# Designing a minibinder for a Chloroflexota SprT-like domain-containing protein

Target sequence: MRLATPAGGVTPNGSVARNVISGAIDPSKKVDSPERVAELDEYVRTTLKAHEPGMSPLSPIRVSRRMTRTLGSYRPDKRQIALSSRLLAFGETEHVEAVLLHETAHAITHHRDEKASSHGRLFKSVCRELGVESKRFVNVPIGAWGSRQRYVFTCPVCHSALARKRLVRIARCKCGTRLAVQRAARVAVDDGGRVVRVEGYARPRGGG

Starting binder: QSEEEFYIELAILVAKYPDAFGSDKEFKKFDKELRALAAKYGLSEEEIHQVKKELYKIWLAEQQQ

Backbone model:
Amino acid sequence: MRLATPAGGVTPNGSVARNVISGAIDPSKKVDSPERVAELDEYVRTTLKAHEPGMSPLSPIRVSRRMTRTLGSYRPDKRQIALSSRLLAFGETEHVEAVLLHETAHAITHHRDEKASSHGRLFKSVCRELGVESKRFVNVPIGAWGSRQRYVFTCPVCHSALARKRLVRIARCKCGTRLAVQRAARVAVDDGGRVVRVEGYARPRGGG
Amino acid sequence: QSEEEFYIELAILVAKYPDAFGSDKEFKKFDKELRALAAKYGLSEEEIHQVKKELYKIWLAEQQQ
Repeated sequence: MRLATPAGGVTPNGSVARNVISGAIDPSKKVDSPERVAELDEYVRTTLKAHEPGMSPLSPIRVSRRMTRTLGSYRPDKRQIALSSRLLAFGETEHVEAVLLHETAHAITHHRDEKASSHGRLFKSVCRELGVESKRFVNVPIGAWGSRQRYVFTCPVCHSALARKRLVRIARCKCGTRLAVQRAARVAVDDGGRVVRVEGYARPRGGG
Repeated sequence: QSEEEFYIELAILVAKYPDAFGSDKEFKKFDKELRALAAKYGLSEEEIHQVKKELYKIWLAEQQQ
């Protein structure tokens, strides 16, 4: 992966030159390689230089294998951003960038006011300066874009796969078993009814 | 034909481990089963990685609902 360094920084009109991270992770490289971490650190450094130029550089980013649901964090006492190794391994470039900007916003917020609340008014203002909303992770519903959908689950007795057009609470398998559906995968089907991709998962609401 | 069968089995696996990307315990079980499935269908490491990326994108979208 090549480092992307934005030319020129902030424009005269206050617009920020776009920082970019290389998109694809080379499968042959670890997500916490020195080269990868340097790329992430450069993204943060460029962002700080553009938006808070008097601020000292942060500590090198820490890649955490233990962070799963938490995608990133900022520790003011260490001046250090941490990122989930799973986010780096599996996340899209725009998601990685959004998380980095969110944590950089915490760093800028703390620099401006050590007593500011983590998600208070100052933080939200800094997020707007960086072009990231505090809830900017865009949710595009998968499968809402013109695909036919089915719900796939298994019979607990014969282990056959079952597919239904509606998410049902009670189903009957071809083996004769009447079963309570516990979990289903949402899939897309083509015009011939063939499954072509996985789109999500669901549980019947009444079975919850 | 075998492609459809792969996606059906993948759908079952996804339904079995809905929090695979939010739990180390579930991820380990999911990954083991995914690799067994991948071996059955002859997927390369790069293809397995791409599958994980696509499922992670789905999981992230579900977390933000």

All structures here are computer-generated, and every effect on binding is predicted from them rather than measured.

## The binder's loop and neighbouring helices

Q: Would the binder substitutions P18D and W59T help or hurt the interaction with the target?

A: Hurt, the prediction says. In the starting design, our baseline, loop residue P18 rests against target R183 and Y201, and W59 in helix 3 lies against target R69. The mutant cannot be placed reliably on the target. Giving up proline's rigidity or tryptophan's broad ring could be responsible.

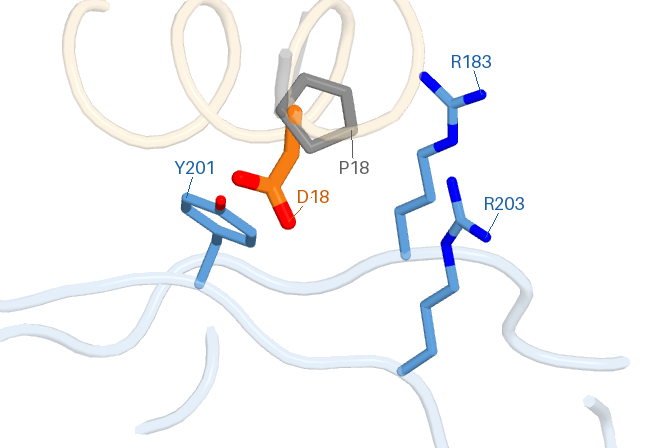
P18D laid onto the earlier design's pose near target R183, Y201 and R203, with the old side chain gray, the new one orange and target residues blue. Only one of the repeated predictions is pictured each time, with dashes for its possible hydrogen bonds; a bond that most other predictions lack is treated as absent in the text.

Q: Would swapping the baseline for the E4A, K16S mutant improve predicted binding?

A: No, it's a lateral change, and the baseline stays. In helix 1, E4 lies against target R194 and V195 and hydrogen-bonds to the V195 backbone, while alanine only grazes them. Serine loses K16's faint contact with target R183. Neither long side chain seems essential.

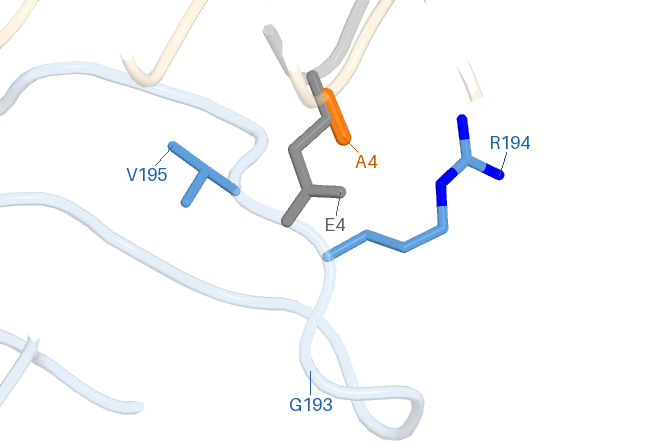
E4A beside target G193, R194 and V195.

Q: Do I12F and A15M favour binding or disfavour it?

A: They favour it in the model. Both sit in helix 1. I12 only brushes target V152, T154 and A161, whereas phenylalanine packs against all three and F153. Methionine keeps A15's contact and backbone hydrogen bond with target R183 and extends to A184 and A185. The binder shifts its position, and the larger nonpolar side chains probably cover these strands more fully, though their shares cannot be separated. This mutant becomes the baseline.

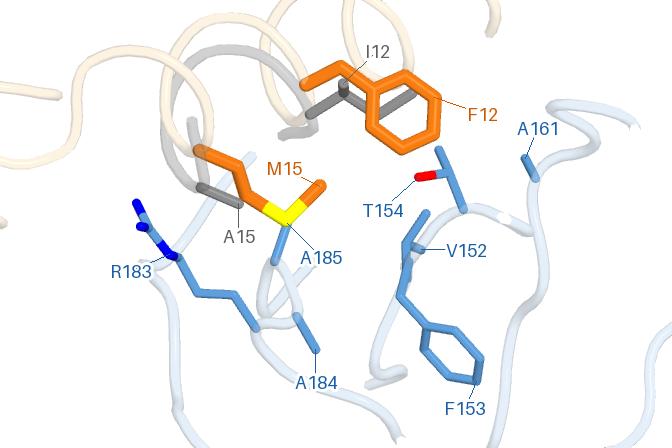
I12F and A15M among target V152, F153, T154, A161, R183, A184 and A185.

Q: Would I8L with S23W help or hurt?

A: Hurt, and the predicted loss is large. I8 in helix 1 sits against target V195, while loop residue S23 skims target T68 and R86. No dependable binding arrangement emerges for the mutant. Leucine branches differently from isoleucine, and tryptophan may crowd the loop, so either could disturb the fit.

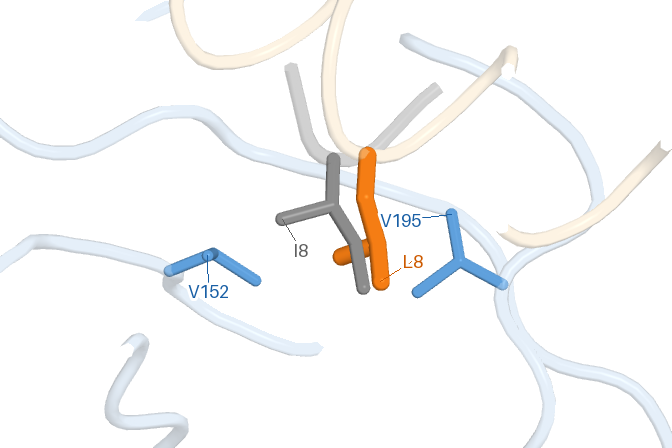
I8L near target V152 and V195.

## Around the target's arginines, F90 and strands

Q: Would trading the baseline for the F21H, I58L mutant improve our hit?

A: No, a major setback is predicted. Loop residue F21 presses against target F90 and makes a backbone hydrogen bond to target R86. I58 in helix 3 meets target E199 and G200. The mutant's placement is uncertain, but histidine is smaller and more polar than phenylalanine and may be a poorer partner for F90.

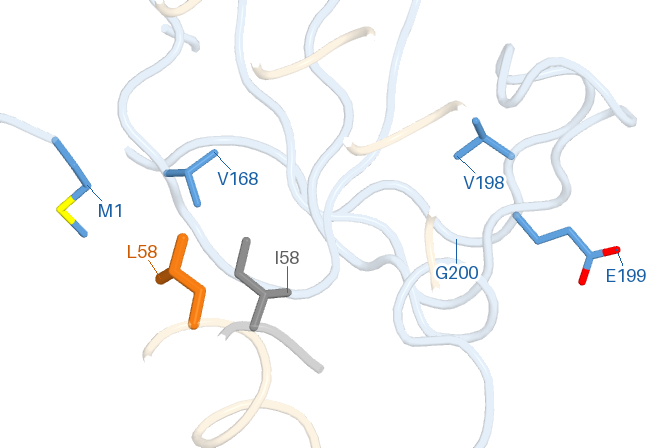
I58L near target V168, V198, E199 and G200.

Q: Does combining L10F, A11I and D19P favour binding or disfavour it?

A: It strongly disfavours it, by prediction. In helix 1, L10 contacts target V198, and A11 lightly touches target A185, V187 and V198. Loop residue D19 forms a salt bridge with target R69. The model finds no convincing complex. The added bulk may not fit against the strands, and proline both removes the charge and constrains the loop.

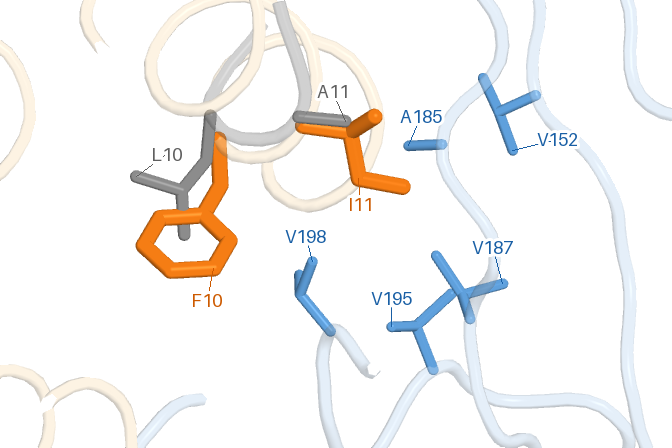
L10F and A11I near target V152, A185, V187, V195 and V198.

Q: Would F21I and G22H help or hurt?

A: Hurt badly, according to the model. Next to F21, the backbone of G22 hydrogen-bonds to target T68. The mutant has no trustworthy position on the target. Isoleucine offers target F90 no aromatic ring, and histidine may resist a backbone shape that glycine adopts easily.

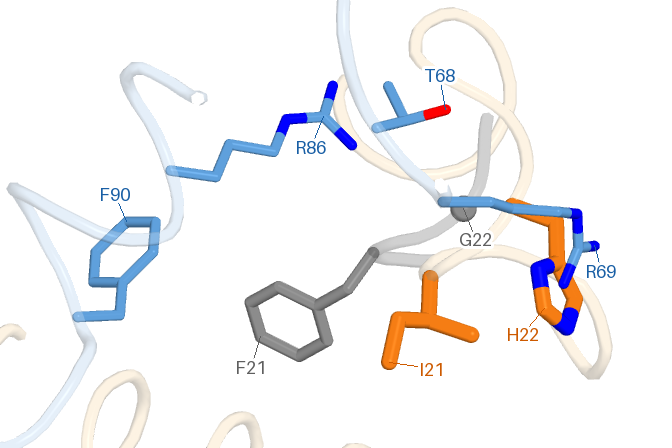
F21I and G22H laid onto the earlier design's pose near target T68, R69, R86 and F90.

Q: Would the D19Y, Q64L mutant be an improvement on the baseline?

A: No, it is predicted to be a large step back. Q64, at the end of helix 3, touches target N139 and hydrogen-bonds to the backbone of target V138. Leucine's side chain cannot make such a bond, and tyrosine cannot replace D19's salt bridge to target R69. Either loss might explain why the model cannot settle on a complex.

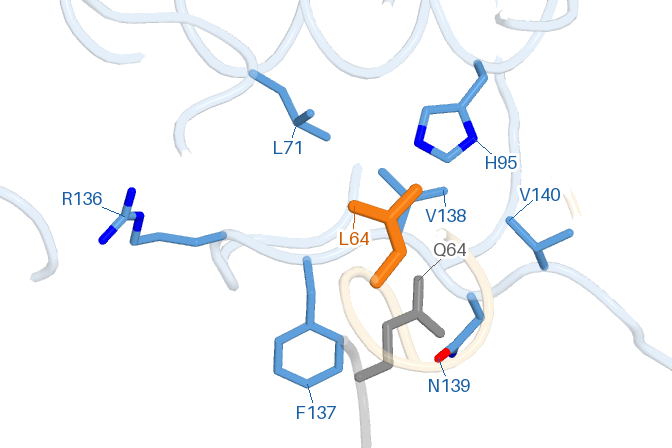
Q64L laid onto the earlier design's pose near target L71, H95 and residues R136 to V140.

Q: Do F21Q and L60Q favour binding or disfavour it?

A: They disfavour it heavily in the prediction. L60 in helix 3 nestles against target L71 and H95, so both glutamines put polar amides where nonpolar side chains met the target. How the mutant would sit is unclear. Histidine, isoleucine and glutamine at position 21 have each accompanied a large drop, which suggests that phenylalanine matters, although it never changes alone.

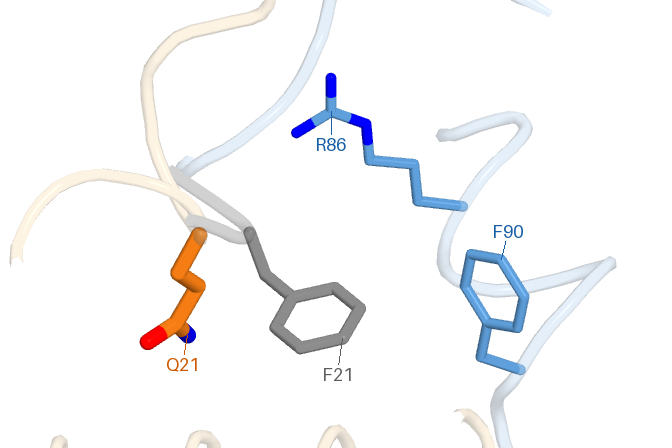
F21Q laid onto the earlier design's pose near target R86 and F90.

## Helix 2 and the surrounding contacts

Q: Would E3K, D24N and E62Q together help or hurt?

A: Help, and by a large predicted margin. In helix 2, D24's salt bridge with target R86 gives way to asparagine hydrogen bonds with R86 and the backbone of target R65. In helix 3, E62 loses its salt bridge to target R186, and glutamine just brushes target G200 and Y201. Binder A61 gains a contact with target V140, while position 3 in helix 1 makes no lasting contact before or after.

Losing two salt bridges might seem costly, but exposed ones often contribute little. Asparagine can also donate a hydrogen bond to a backbone carbonyl, which charged aspartate cannot. That may contribute, though no substitution is tested alone. All three enter the baseline.

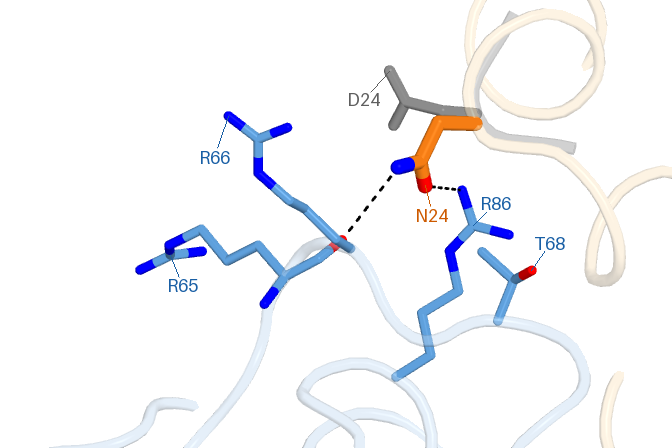
D24N among target R65, R66, T68 and R86.

Q: Would swapping the baseline for the Y7E, L10N, K16H mutant improve our hit?

A: No, the model predicts a severe setback. Y7 in helix 1 lies along target V196 and R197, but glutamate only grazes target V195. Asparagine loses L10's contact with target V198, and position 16 stays clear of the target either way. The binder shifts, and its E4 lets go of target R194 and V195. This strand appears to need the nonpolar surface that helix 1 supplied.

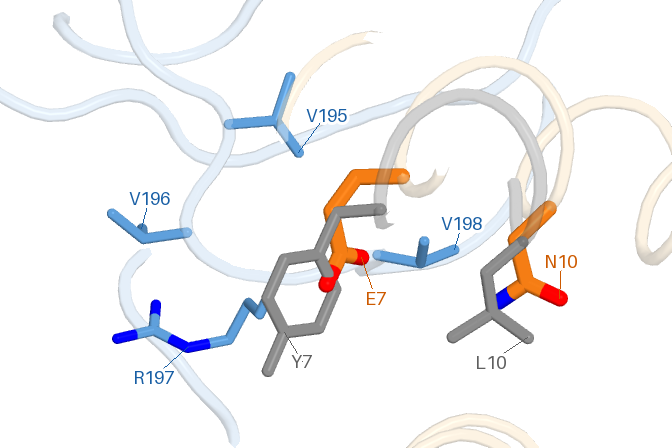
Y7E and L10N beside target V195, V196, R197 and V198.

Q: Does E4K with P18V favour binding or disfavour it?

A: It disfavours it, as modelled. Lysine loses E4's contacts with target R194 and V195, while valine still meets target Y201 as proline did. Binder V14 gains a contact with target V198, but M15 loses its backbone bond to target R183 and A61 leaves target V140. Since the E4A mutant was tolerated, lost E4 contacts are an unlikely full explanation. Repulsion from R194 or a looser loop may contribute.

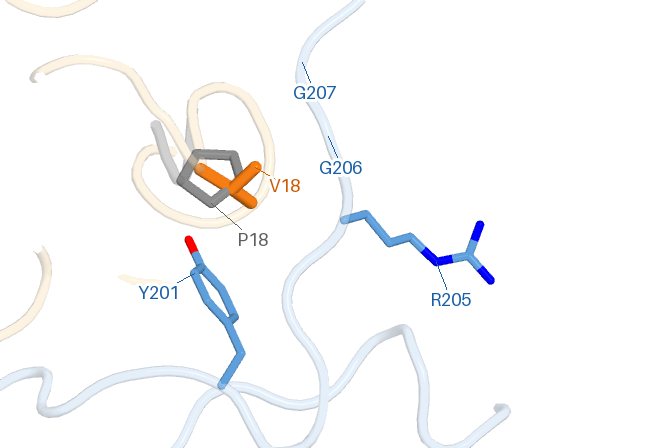
P18V near target Y201, R205, G206 and G207.

Q: Would P18F and N24Y help or hurt?

A: Hurt, with a steep predicted decline. Phenylalanine touches target R183 as well as Y201, and binder S23 gains a backbone bond to target R86. However, tyrosine loses both of N24's hydrogen bonds and only skims target R65, T68 and R86, while binder A61 loses target V140. The extra contacts apparently cannot offset the lost polar bonds or the lost proline.

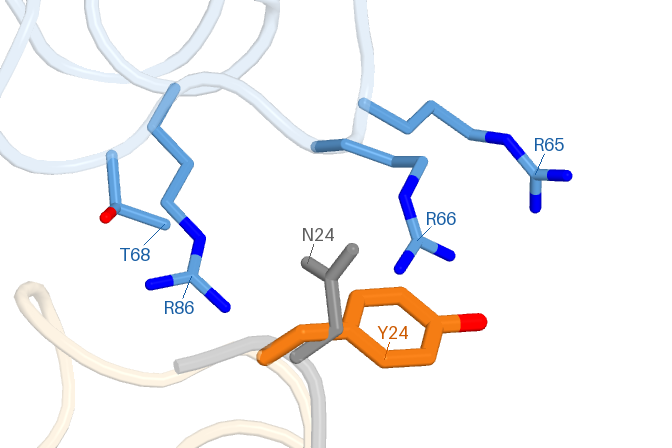
N24Y near target R65, R66, T68 and R86.

## Helices 1 and 3

Q: Would the E4Y, Y56P, L60N mutant improve on the baseline?

A: No, it is expected to bind far less well. Y56 in helix 3 spans target R86, L87, F90 and G91, with L60 a turn away against target L71 and H95. Proline removes the ring and probably distorts the helix, asparagine makes position 60 polar, and tyrosine replaces E4 beside target R194. The mutant yields no reliable complex, so these effects remain inferences.

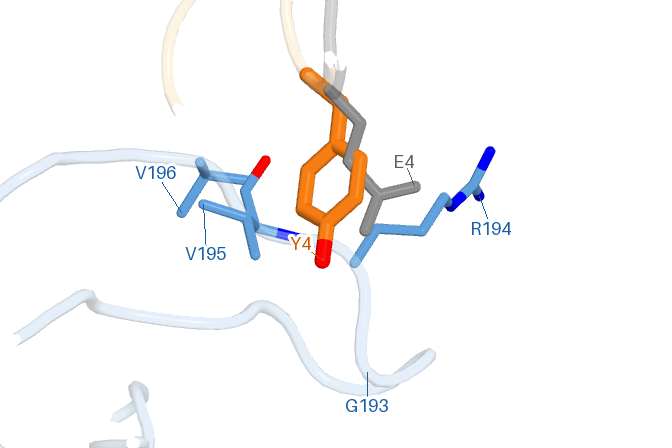
E4Y laid onto the earlier design's pose near target G193, R194, V195 and V196.

Q: Do I8E and A61E favour binding or disfavour it?

A: They disfavour it sharply, the model suggests. I8 loses target V195 and A61 loses target V140, with neither glutamate finding a stable partner. Binder Y7 and V14 pick up target V195 and V198 respectively, but E4 loses its hold on V195 and M15 its backbone bond to target R183. Charged groups are probably poor matches for these valines.

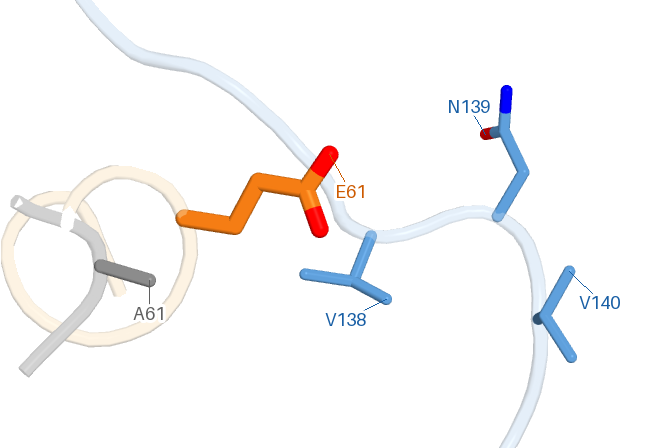
A61E near target V138, N139 and V140.

Q: Would E4Y with A61N help or hurt?

A: Hurt, by prediction. Tyrosine still lies against target R194 and V195 but lacks E4's hydrogen bond. Asparagine contacts target I142 instead of V140. Binder Y7 and V14 again gain target V195 and V198, while A20 loses its backbone bond to target R86. Position 61 may prefer a small nonpolar residue, but the contacts do not single out a cause.

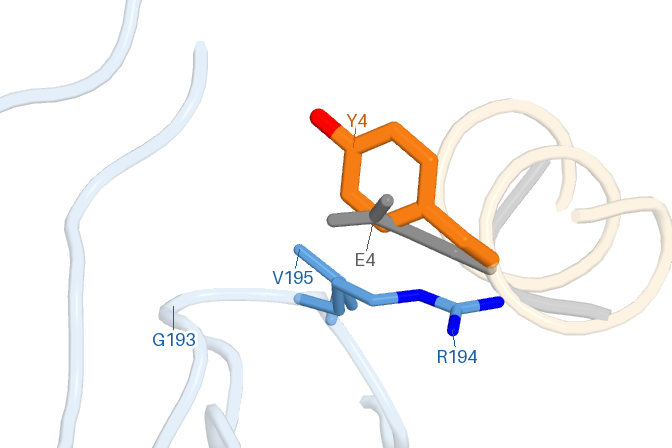
E4Y beside target G193, R194 and V195.

## The whole interface

The best design carries E3K, I12F, A15M, D24N and E62Q. It is predicted to bind far better than the starting binder, and its interface is modelled with confidence.

Final binder: QSKEEFYIELAFLVMKYPDAFGSNKEFKKFDKELRALAAKYGLSEEEIHQVKKELYKIWLAQQQQ

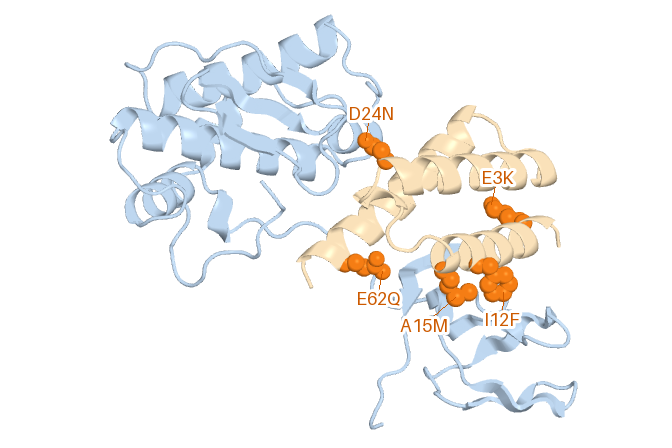
The final complex, with the target pale blue, the binder pale orange and side chains that differ from the start shown as orange spheres.

Because the substitutions come in groups, advice on any single position is tentative. Along the target's strands, the predictions favour a largely nonpolar face on binder helix 1: Y7, I8 and L10 against target residues 195 to 198, and large side chains at 12 and 15 against target V152, T154, A161 and residues 183 to 185. Binder positions 4 and 16 tolerate smaller residues.

In the binder's loop, they favour proline at 18, an acid at 19 facing target R69, phenylalanine at 21 against target F90, and glycine at 22. Just beyond, a small amide at 24 suits target R65 and R86. In helix 3, they favour keeping the rings of Y56 against target F90 and W59 against target R69, with nonpolar L60 at target L71 and small A61 at target V140.

The predictions argue against polar replacements at the nonpolar contacts, added bulk in the loop and proline within helix 3. They also give no reason to pair every target arginine with an acid, since the best design gives up two salt bridges.